The target is an XRE family transcriptional regulator.

Target sequence: MEKINNNLTSWDDHLDNKYGKQGTTTREKYEQEFEAFKIGVLIQEARKKQHLTQEQLAEKVGTTKNYISRIENNASDIRLSTLMRIISEGLGGHLKLSVDI

Starting minibinder sequence: MSYIKLIFHAAYYLYKAFPSMSNEKARDIAEELAEEVIPEVIEELKEEGVDDEGIEAAIKARLREELEKKVEELEEQ

Folding the sequences together gives this model.
Amino acid sequence: MEKINNNLTSWDDHLDNKYGKQGTTTREKYEQEFEAFKIGVLIQEARKKQHLTQEQLAEKVGTTKNYISRIENNASDIRLSTLMRIISEGLGGHLKLSVDI
Amino acid sequence: MSYIKLIFHAAYYLYKAFPSMSNEKARDIAEELAEEVIPEVIEELKEEGVDDEGIEAAIKARLREELEKKVEELEEQ
Repeated sequence: MEKINNNLTSWDDHLDNKYGKQGTTTREKYEQEFEAFKIGVLIQEARKKQHLTQEQLAEKVGTTKNYISRIENNASDIRLSTLMRIISEGLGGHLKLSVDI
Repeated sequence: MSYIKLIFHAAYYLYKAFPSMSNEKARDIAEELAEEVIPEVIEELKEEGVDDEGIEAAIKARLREELEKKVEELEEQ
């Protein structure tokens, strides 16, 4: 009898079929893009919580509205220094990172 | 019980499926589906006496099913 699965199992089966198993090159690319997607969402949510438009955030950080829009949709090309400026100078927050090895 | 990770997965599923879809639109759709699915499953399974862990598993399965239906609807326009 198969054990009852959580959300990781159901989505892991889908991901395994479409992108390959964990650790493969194609699957790792998907995982990296998903993390970038999540970063963009978090920036957008924080901006909205501060009641800022994309244009206002861009002005605070010294960049363009189009750049903010691109990062909020996909942060895959963002430099760490730029991400930290957006969070601290633009949003008044603090970036906290952890790494699992 | 938090379903934030599940909603992120659902939104990203839509975002990847439709290249012109913004992450905001994908999240709006995912959240709307979750708002419909979660109360329905909870009501049904609590009446049957299912525990929280079983309800959570059922929510995940049902949301995946509804998400696949939503993708088919959107592909048909």

All structures and binding outcomes described here are computed, not measured in an assay.

## Variant 1: A17E

Relative to the starting design, A17E is predicted to give an equivalent binder. Binder A17, in helix 1, has no persistent contact with the target, whereas glutamate forms a salt bridge with target K18. Binder A10 also comes to rest against target W11. The new charge pair may only repay the cost of displacing water from its partners. The starting design remains the incumbent, the best design so far.

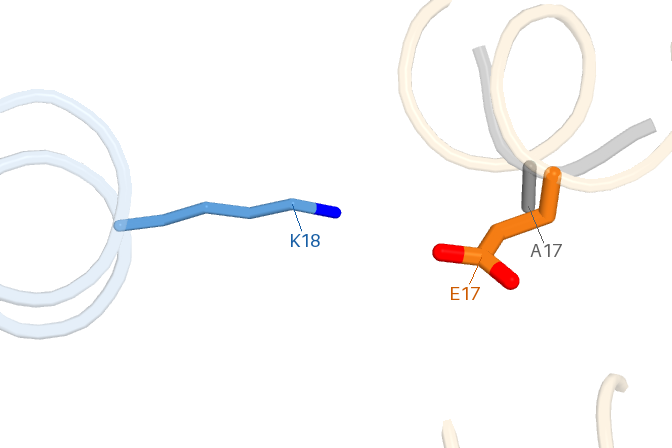
A17E is shown with the old side chain in gray, the new one in orange and target K18 in blue. Here and below, any dashes link polar atoms that lie close in one sampled model; some don't hold up in repeat predictions, and the text doesn't count them.

## Variant 2: R64N and L67I

Modelled together, R64N and L67I appear to impair binding. In the incumbent, both helix 3 residues lie against target W11, and binder R64 also touches and hydrogen-bonds to target H14. The variant cannot be placed reliably on the target. A short polar asparagine and a differently branched isoleucine may cover the tryptophan less well, but their effects cannot be separated. Neither is kept.

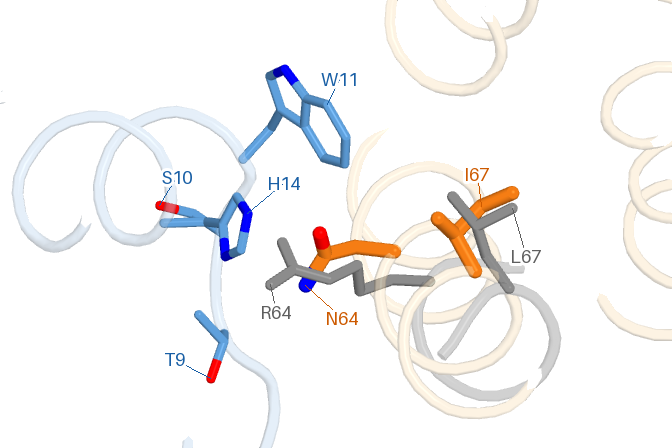
R64N and L67I are shown with target T9, S10, W11 and H14.

## Variant 3: H9L

Compared with the incumbent, the binder carrying H9L shows a gain in predicted affinity. This helix 1 position contacts target W11 and F34 both before and after the substitution. The benefit therefore probably lies in the quality of the fit: leucine offers these aromatic rings a wholly nonpolar surface, without burying the polar nitrogens of histidine. H9L is carried forward.

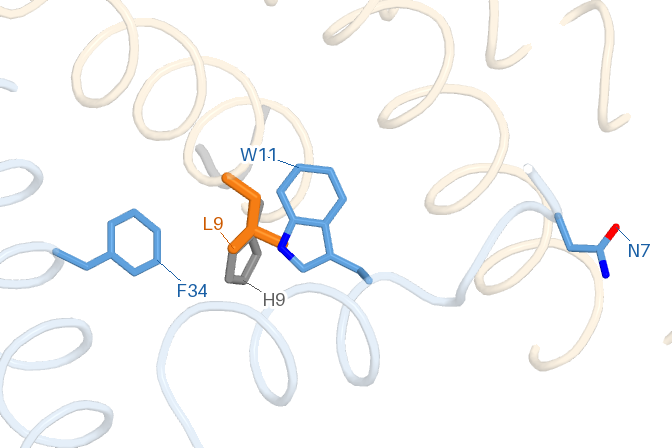
H9L is shown with target N7, W11 and F34.

## Variant 4: Y12E and E24F

The variant with Y12E and E24F gives a large predicted loss of affinity. Binder Y12, in helix 1, nestles among target Y30, E33, F34 and F37, while binder E24, in helix 2, forms a salt bridge with target K48. No dependable bound structure emerges for the variant. Y12E would put a negative charge near target E33 in place of a ring, and E24F removes a charge partner, so either could contribute. Both are discarded.

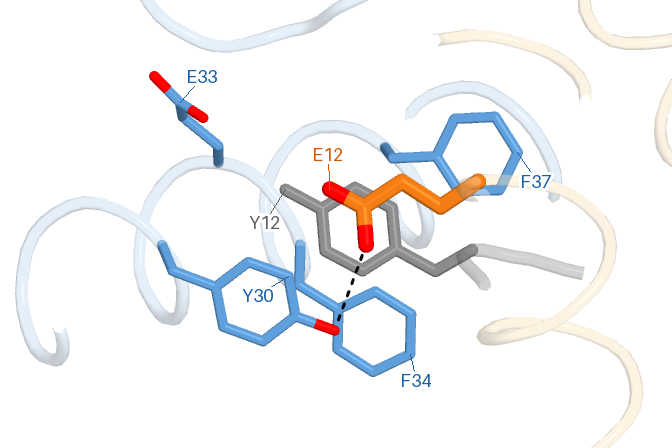
Y12E is shown with target Y30, E33, F34 and F37.

## Variant 5: A11M, Y12G and R64L

Against the incumbent, A11M, Y12G and R64L together are predicted to leave a far poorer binder. Beforehand, binder A11 touches target F37 and binder Y12 occupies its largely aromatic site. Binder R64 lies against target W11 and H14 and hydrogen-bonds to the backbone of target T9. The variant's placement is too uncertain to assign new contacts. Losing the tyrosine side chain is a plausible cause, although this variant isolates none of the substitutions. The incumbent stands.

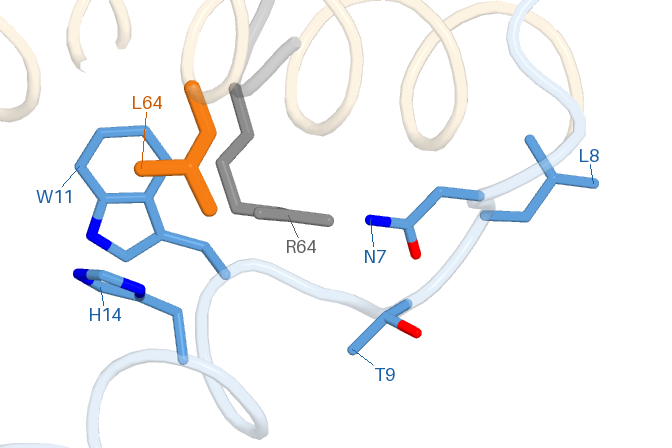
R64L is shown with target N7, L8, T9, W11 and H14.

## Variant 6: A11M

Taken alone, A11M greatly helps predicted binding. Methionine keeps this helix 1 position in contact with target F37 and extends to target V41, probably filling hydrophobic space that alanine leaves empty. Binder N23 gains a hydrogen bond to target Q44 while giving up its contact with target F37 and its backbone hydrogen bond to target N73. The loss in variant 5 thus appears to stem from the accompanying substitutions. A11M joins H9L in the incumbent.

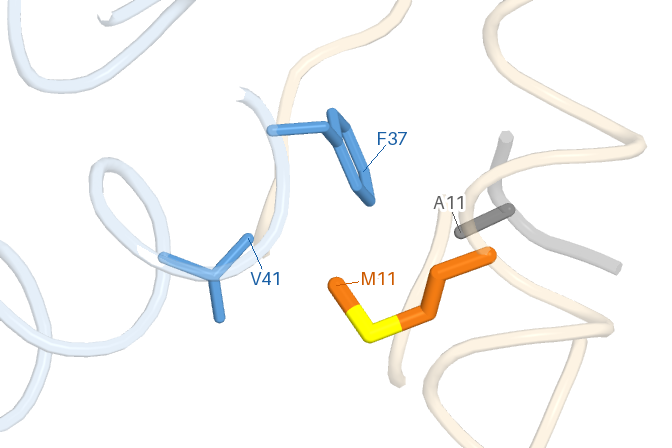
A11M is shown with target F37 and V41.

## Variant 7: L9Y

Relative to the incumbent, L9Y is expected to make the design a poorer binder. Tyrosine meets the same target residues as leucine, W11 and F34, but binder N23 loses its hydrogen bond to target Q44. Leucine has now outperformed both histidine and tyrosine, which suggests that this site suits an aliphatic side chain better than a rigid ring bearing polar atoms. Binder L9 is retained.

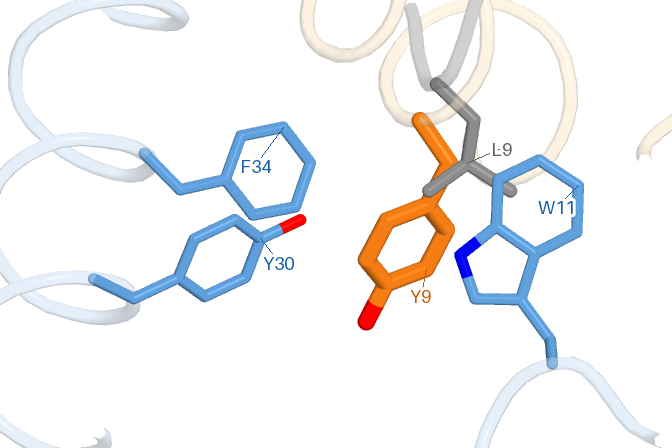
L9Y is shown with target W11, Y30 and F34.

## Variant 8: Y12G

Modelled by itself, Y12G appears to impair binding severely. Glycine has no side chain to replace the tyrosine's contacts with target Y30, E33, F34 and F37, and no well-defined complex is obtained. Its flexibility may also destabilize helix 1. This variant isolates the importance of binder Y12, whose removal could be enough to explain variant 5. The tyrosine stays.

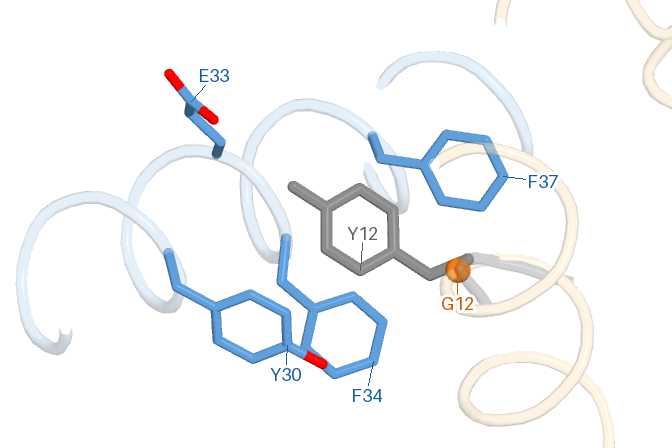
Y12G is laid onto the earlier design's pose, with target Y30, E33, F34 and F37.

## Variant 9: A26L and L45A

In comparison to the incumbent, the binder carrying A26L and L45A shows a computed gain in affinity. Neither helix 2 position previously makes a stable contact with the target. Binder L26 now reaches target F37, joining binder M11, Y12 and Y15 around that ring, while binder A45 only grazes target I4. Fuller burial of the phenylalanine is a reasonable explanation, but neither substitution is tested alone. Both are carried forward.

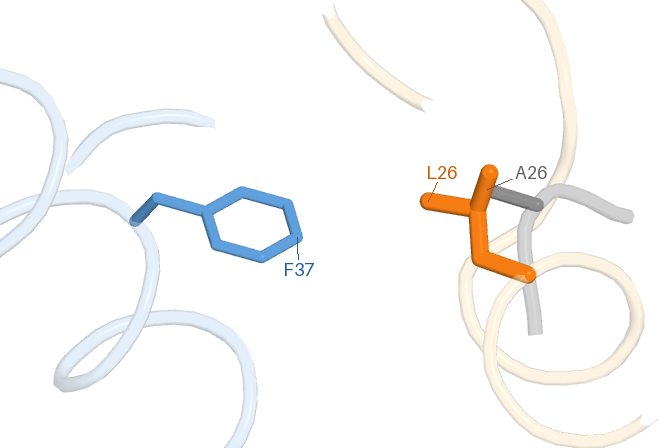
A26L is shown with target F37.

## Variant 10: Y13L and E44I

The variant combining Y13L and E44I yields a loss of predicted affinity. In helix 1, binder Y13 contacts target W11 and H14, and leucine keeps only the former. In helix 2, binder E44 touches target I4, whereas isoleucine spreads over target M1, E2, K3 and I4. Binder R64 also gains a hydrogen bond to the backbone of target T9. Added contact with a possibly mobile chain end may fail to offset the loss at target H14. Neither substitution is adopted.

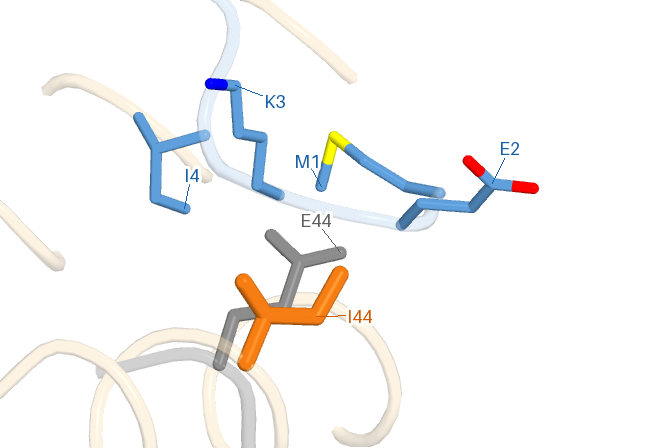
E44I is shown with target M1, E2, K3 and I4.

## Variant 11: Y13K

Against the incumbent, Y13K is predicted to leave a weaker binder. Lysine, like leucine, maintains contact with target W11 but not H14. Nearby, binder K16 loses both its contact with target Y19 and its salt bridge with target E33. The two replacements at position 13 together suggest that the broad tyrosine ring spans target W11 and H14 in a way these side chains cannot. Binder Y13 is retained.

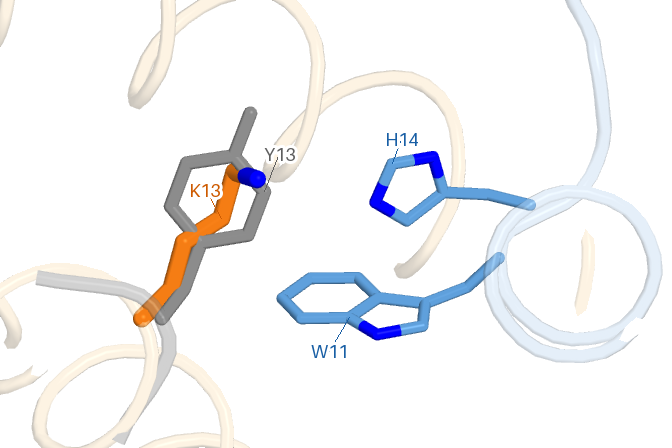
Y13K is shown with target W11 and H14.

## Variant 12: Y15K

Next is Y15K, which leaves predicted binding essentially unchanged. Both tyrosine and lysine at this helix 1 position lean on target F37. The hydrocarbon portion of lysine can presumably stand in for the ring, so an aromatic side chain seems less important here than at binder position 12 or 13. The incumbent is not replaced.

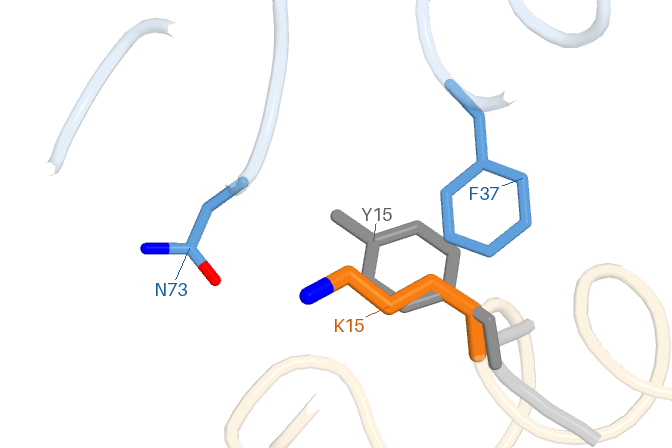
Y15K is shown with target F37 and N73.

## Variant 13: E47N

Relative to the incumbent, E47N produces an equivalent binder in the prediction. Neither glutamate nor asparagine at this helix 2 position engages the target consistently, so removing the charge has no evident interaction to disturb. The substitution is not kept.

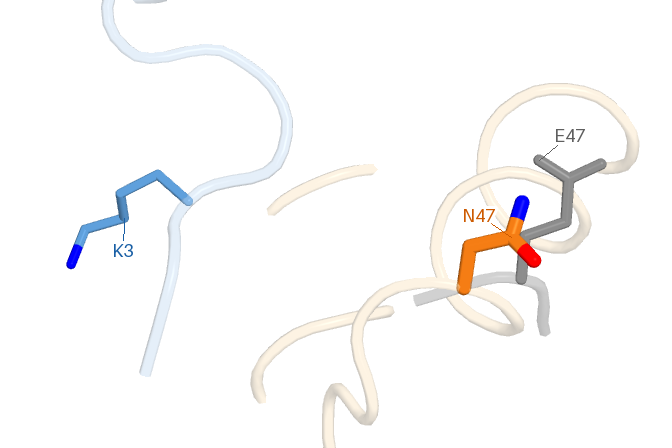
E47N is shown with target K3.

## Variant 14: Y12R and E24S

When modelled, the pair Y12R and E24S appears to impair binding greatly. It removes the ring that sits among target Y30, E33, F34 and F37, along with the carboxylate that pairs with target K48, and the resulting binding geometry is unresolved. Arginine is large, but probably a poor match for a mostly aromatic site. Every variant lacking binder Y12 has fared far worse, whereas the cost of changing binder E24 alone is unknown. Both residues are retained.

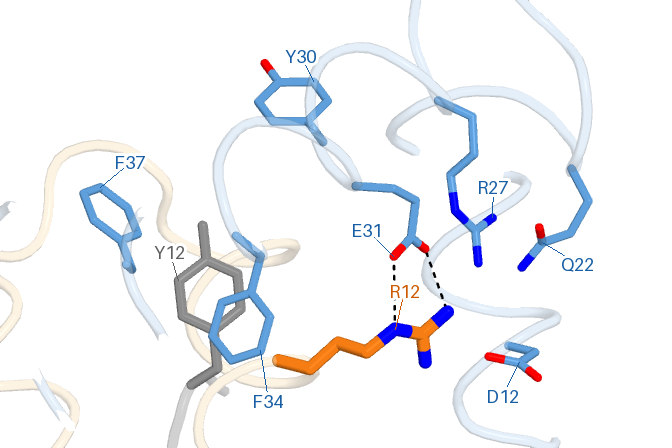
Y12R is shown with target D12, Q22, R27, Y30, E31, F34 and F37.

## Variant 15: Y15K, L33I and R64L

Compared with the incumbent, the binder carrying Y15K, L33I and R64L shows higher predicted affinity. Binder K15 preserves the contact with target F37 and adds a hydrogen bond to target N73. Position 33, in helix 2, has no lasting target contact with either side chain. Binder L64 covers target W11 and H14, as arginine does, and also meets target T9. Further contacts form between binder N23 and target V41, binder L63 and target W11, and binder E65 and target L8.

Because Y15K alone is neutral, the gain presumably requires at least one of the other substitutions. Leucine at position 64 may let helix 3 settle closer to the target, although no variant isolates that effect. All three are carried forward.

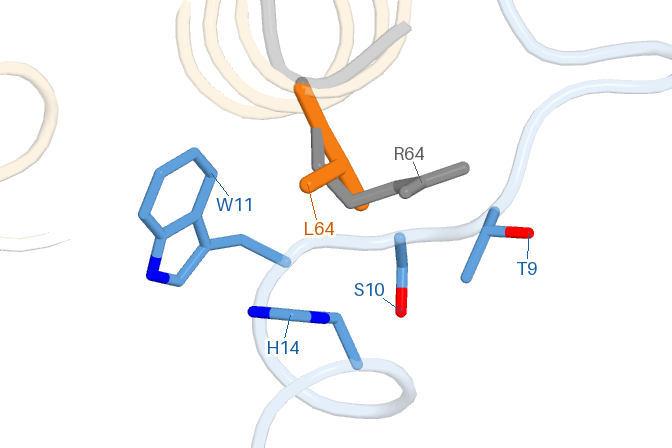
R64L is shown with target T9, S10, W11 and H14.

## Variant 16: E48V

The E48V variant is at parity with the incumbent in predicted affinity. Binder E48, in helix 2, only brushes target M1, K3 and I4, and valine makes no sustained contact at all. These marginal interactions seem to contribute little. The incumbent is unchanged.

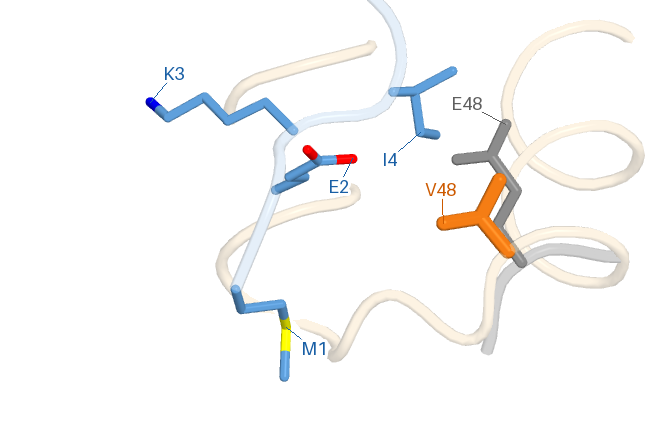
E48V is shown with target M1, E2, K3 and I4.

## Variant 17: E48K

Against the incumbent, E48K is predicted to leave binding about the same. Lysine replaces the glancing contacts of glutamate with a hydrogen bond to the backbone of target I4. Such a bond near the chain end may be worth little more than one to water. Binder position 48 thus tolerates acidic, nonpolar and basic side chains, and E48K is not adopted.

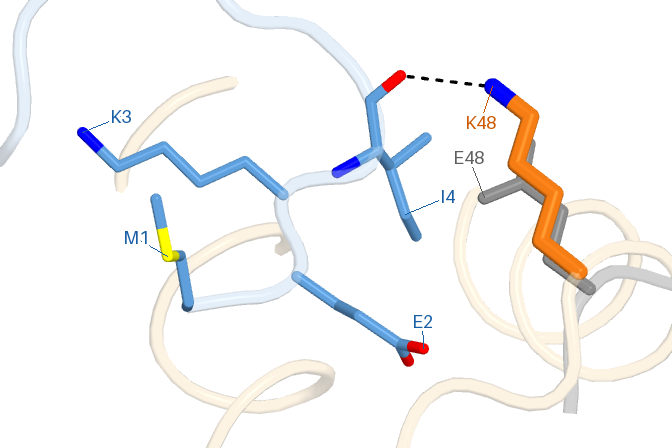
E48K is shown with target M1, E2, K3 and I4.

## Final design and target preferences

The best design overall is variant 15, which carries H9L, A11M, Y15K, A26L, L33I, L45A and R64L. It is predicted to bind far better than the starting design, and its interface is modelled with confidence.

Final sequence: MSYIKLIFLAMYYLKKAFPSMSNEKLRDIAEEIAEEVIPEVIEEAKEEGVDDEGIEAAIKARLLEELEKKVEELEEQ

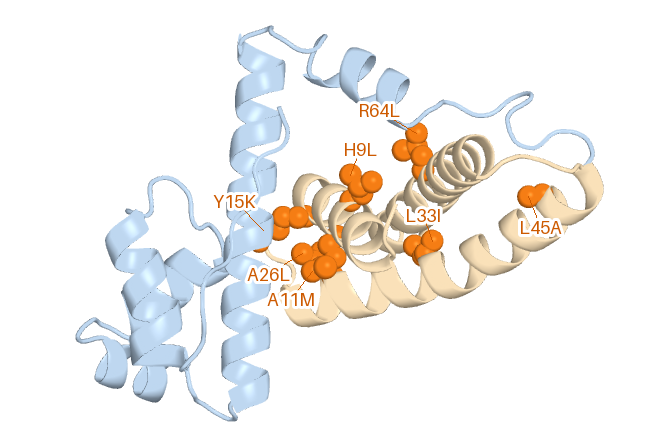
The final complex is shown with the target in pale blue, the binder in pale orange and the side chains that differ from the start as orange spheres.

The predictions favor a binder that covers the target's aromatic surface, especially W11, F34 and F37, with well-fitted, largely nonpolar side chains. The clearest preferences lie in binder helix 1: tyrosine at position 12 among target Y30, E33, F34 and F37, tyrosine at 13 across target W11 and H14, leucine at 9 against target W11 and F34, and methionine at 11 reaching target F37 and V41. Leucines at binder positions 26 and 64 extend this coverage, although their support comes only from combined substitutions. Binder F8, L63 and L67 add further hydrophobic contact.

Around this core, binder E24 and R27 form salt bridges with target K48 and E45, respectively. Binder N23 hydrogen-bonds to target Q44 and the E72 backbone, and binder K15 to target N73. The individual value of these polar links is not established.

The predictions argue against replacing binder Y12 with glycine or a charged residue, exchanging the ring at position 13 for a side chain that misses target H14, or placing a polar ring at position 9. The pair R64N and L67I is also unfavorable. Substitutions at binder positions 17, 47 and 48 make little predicted difference, even when they add a salt bridge or hydrogen bond, so close nonpolar fit at the core takes priority over extra polar contacts at the edge.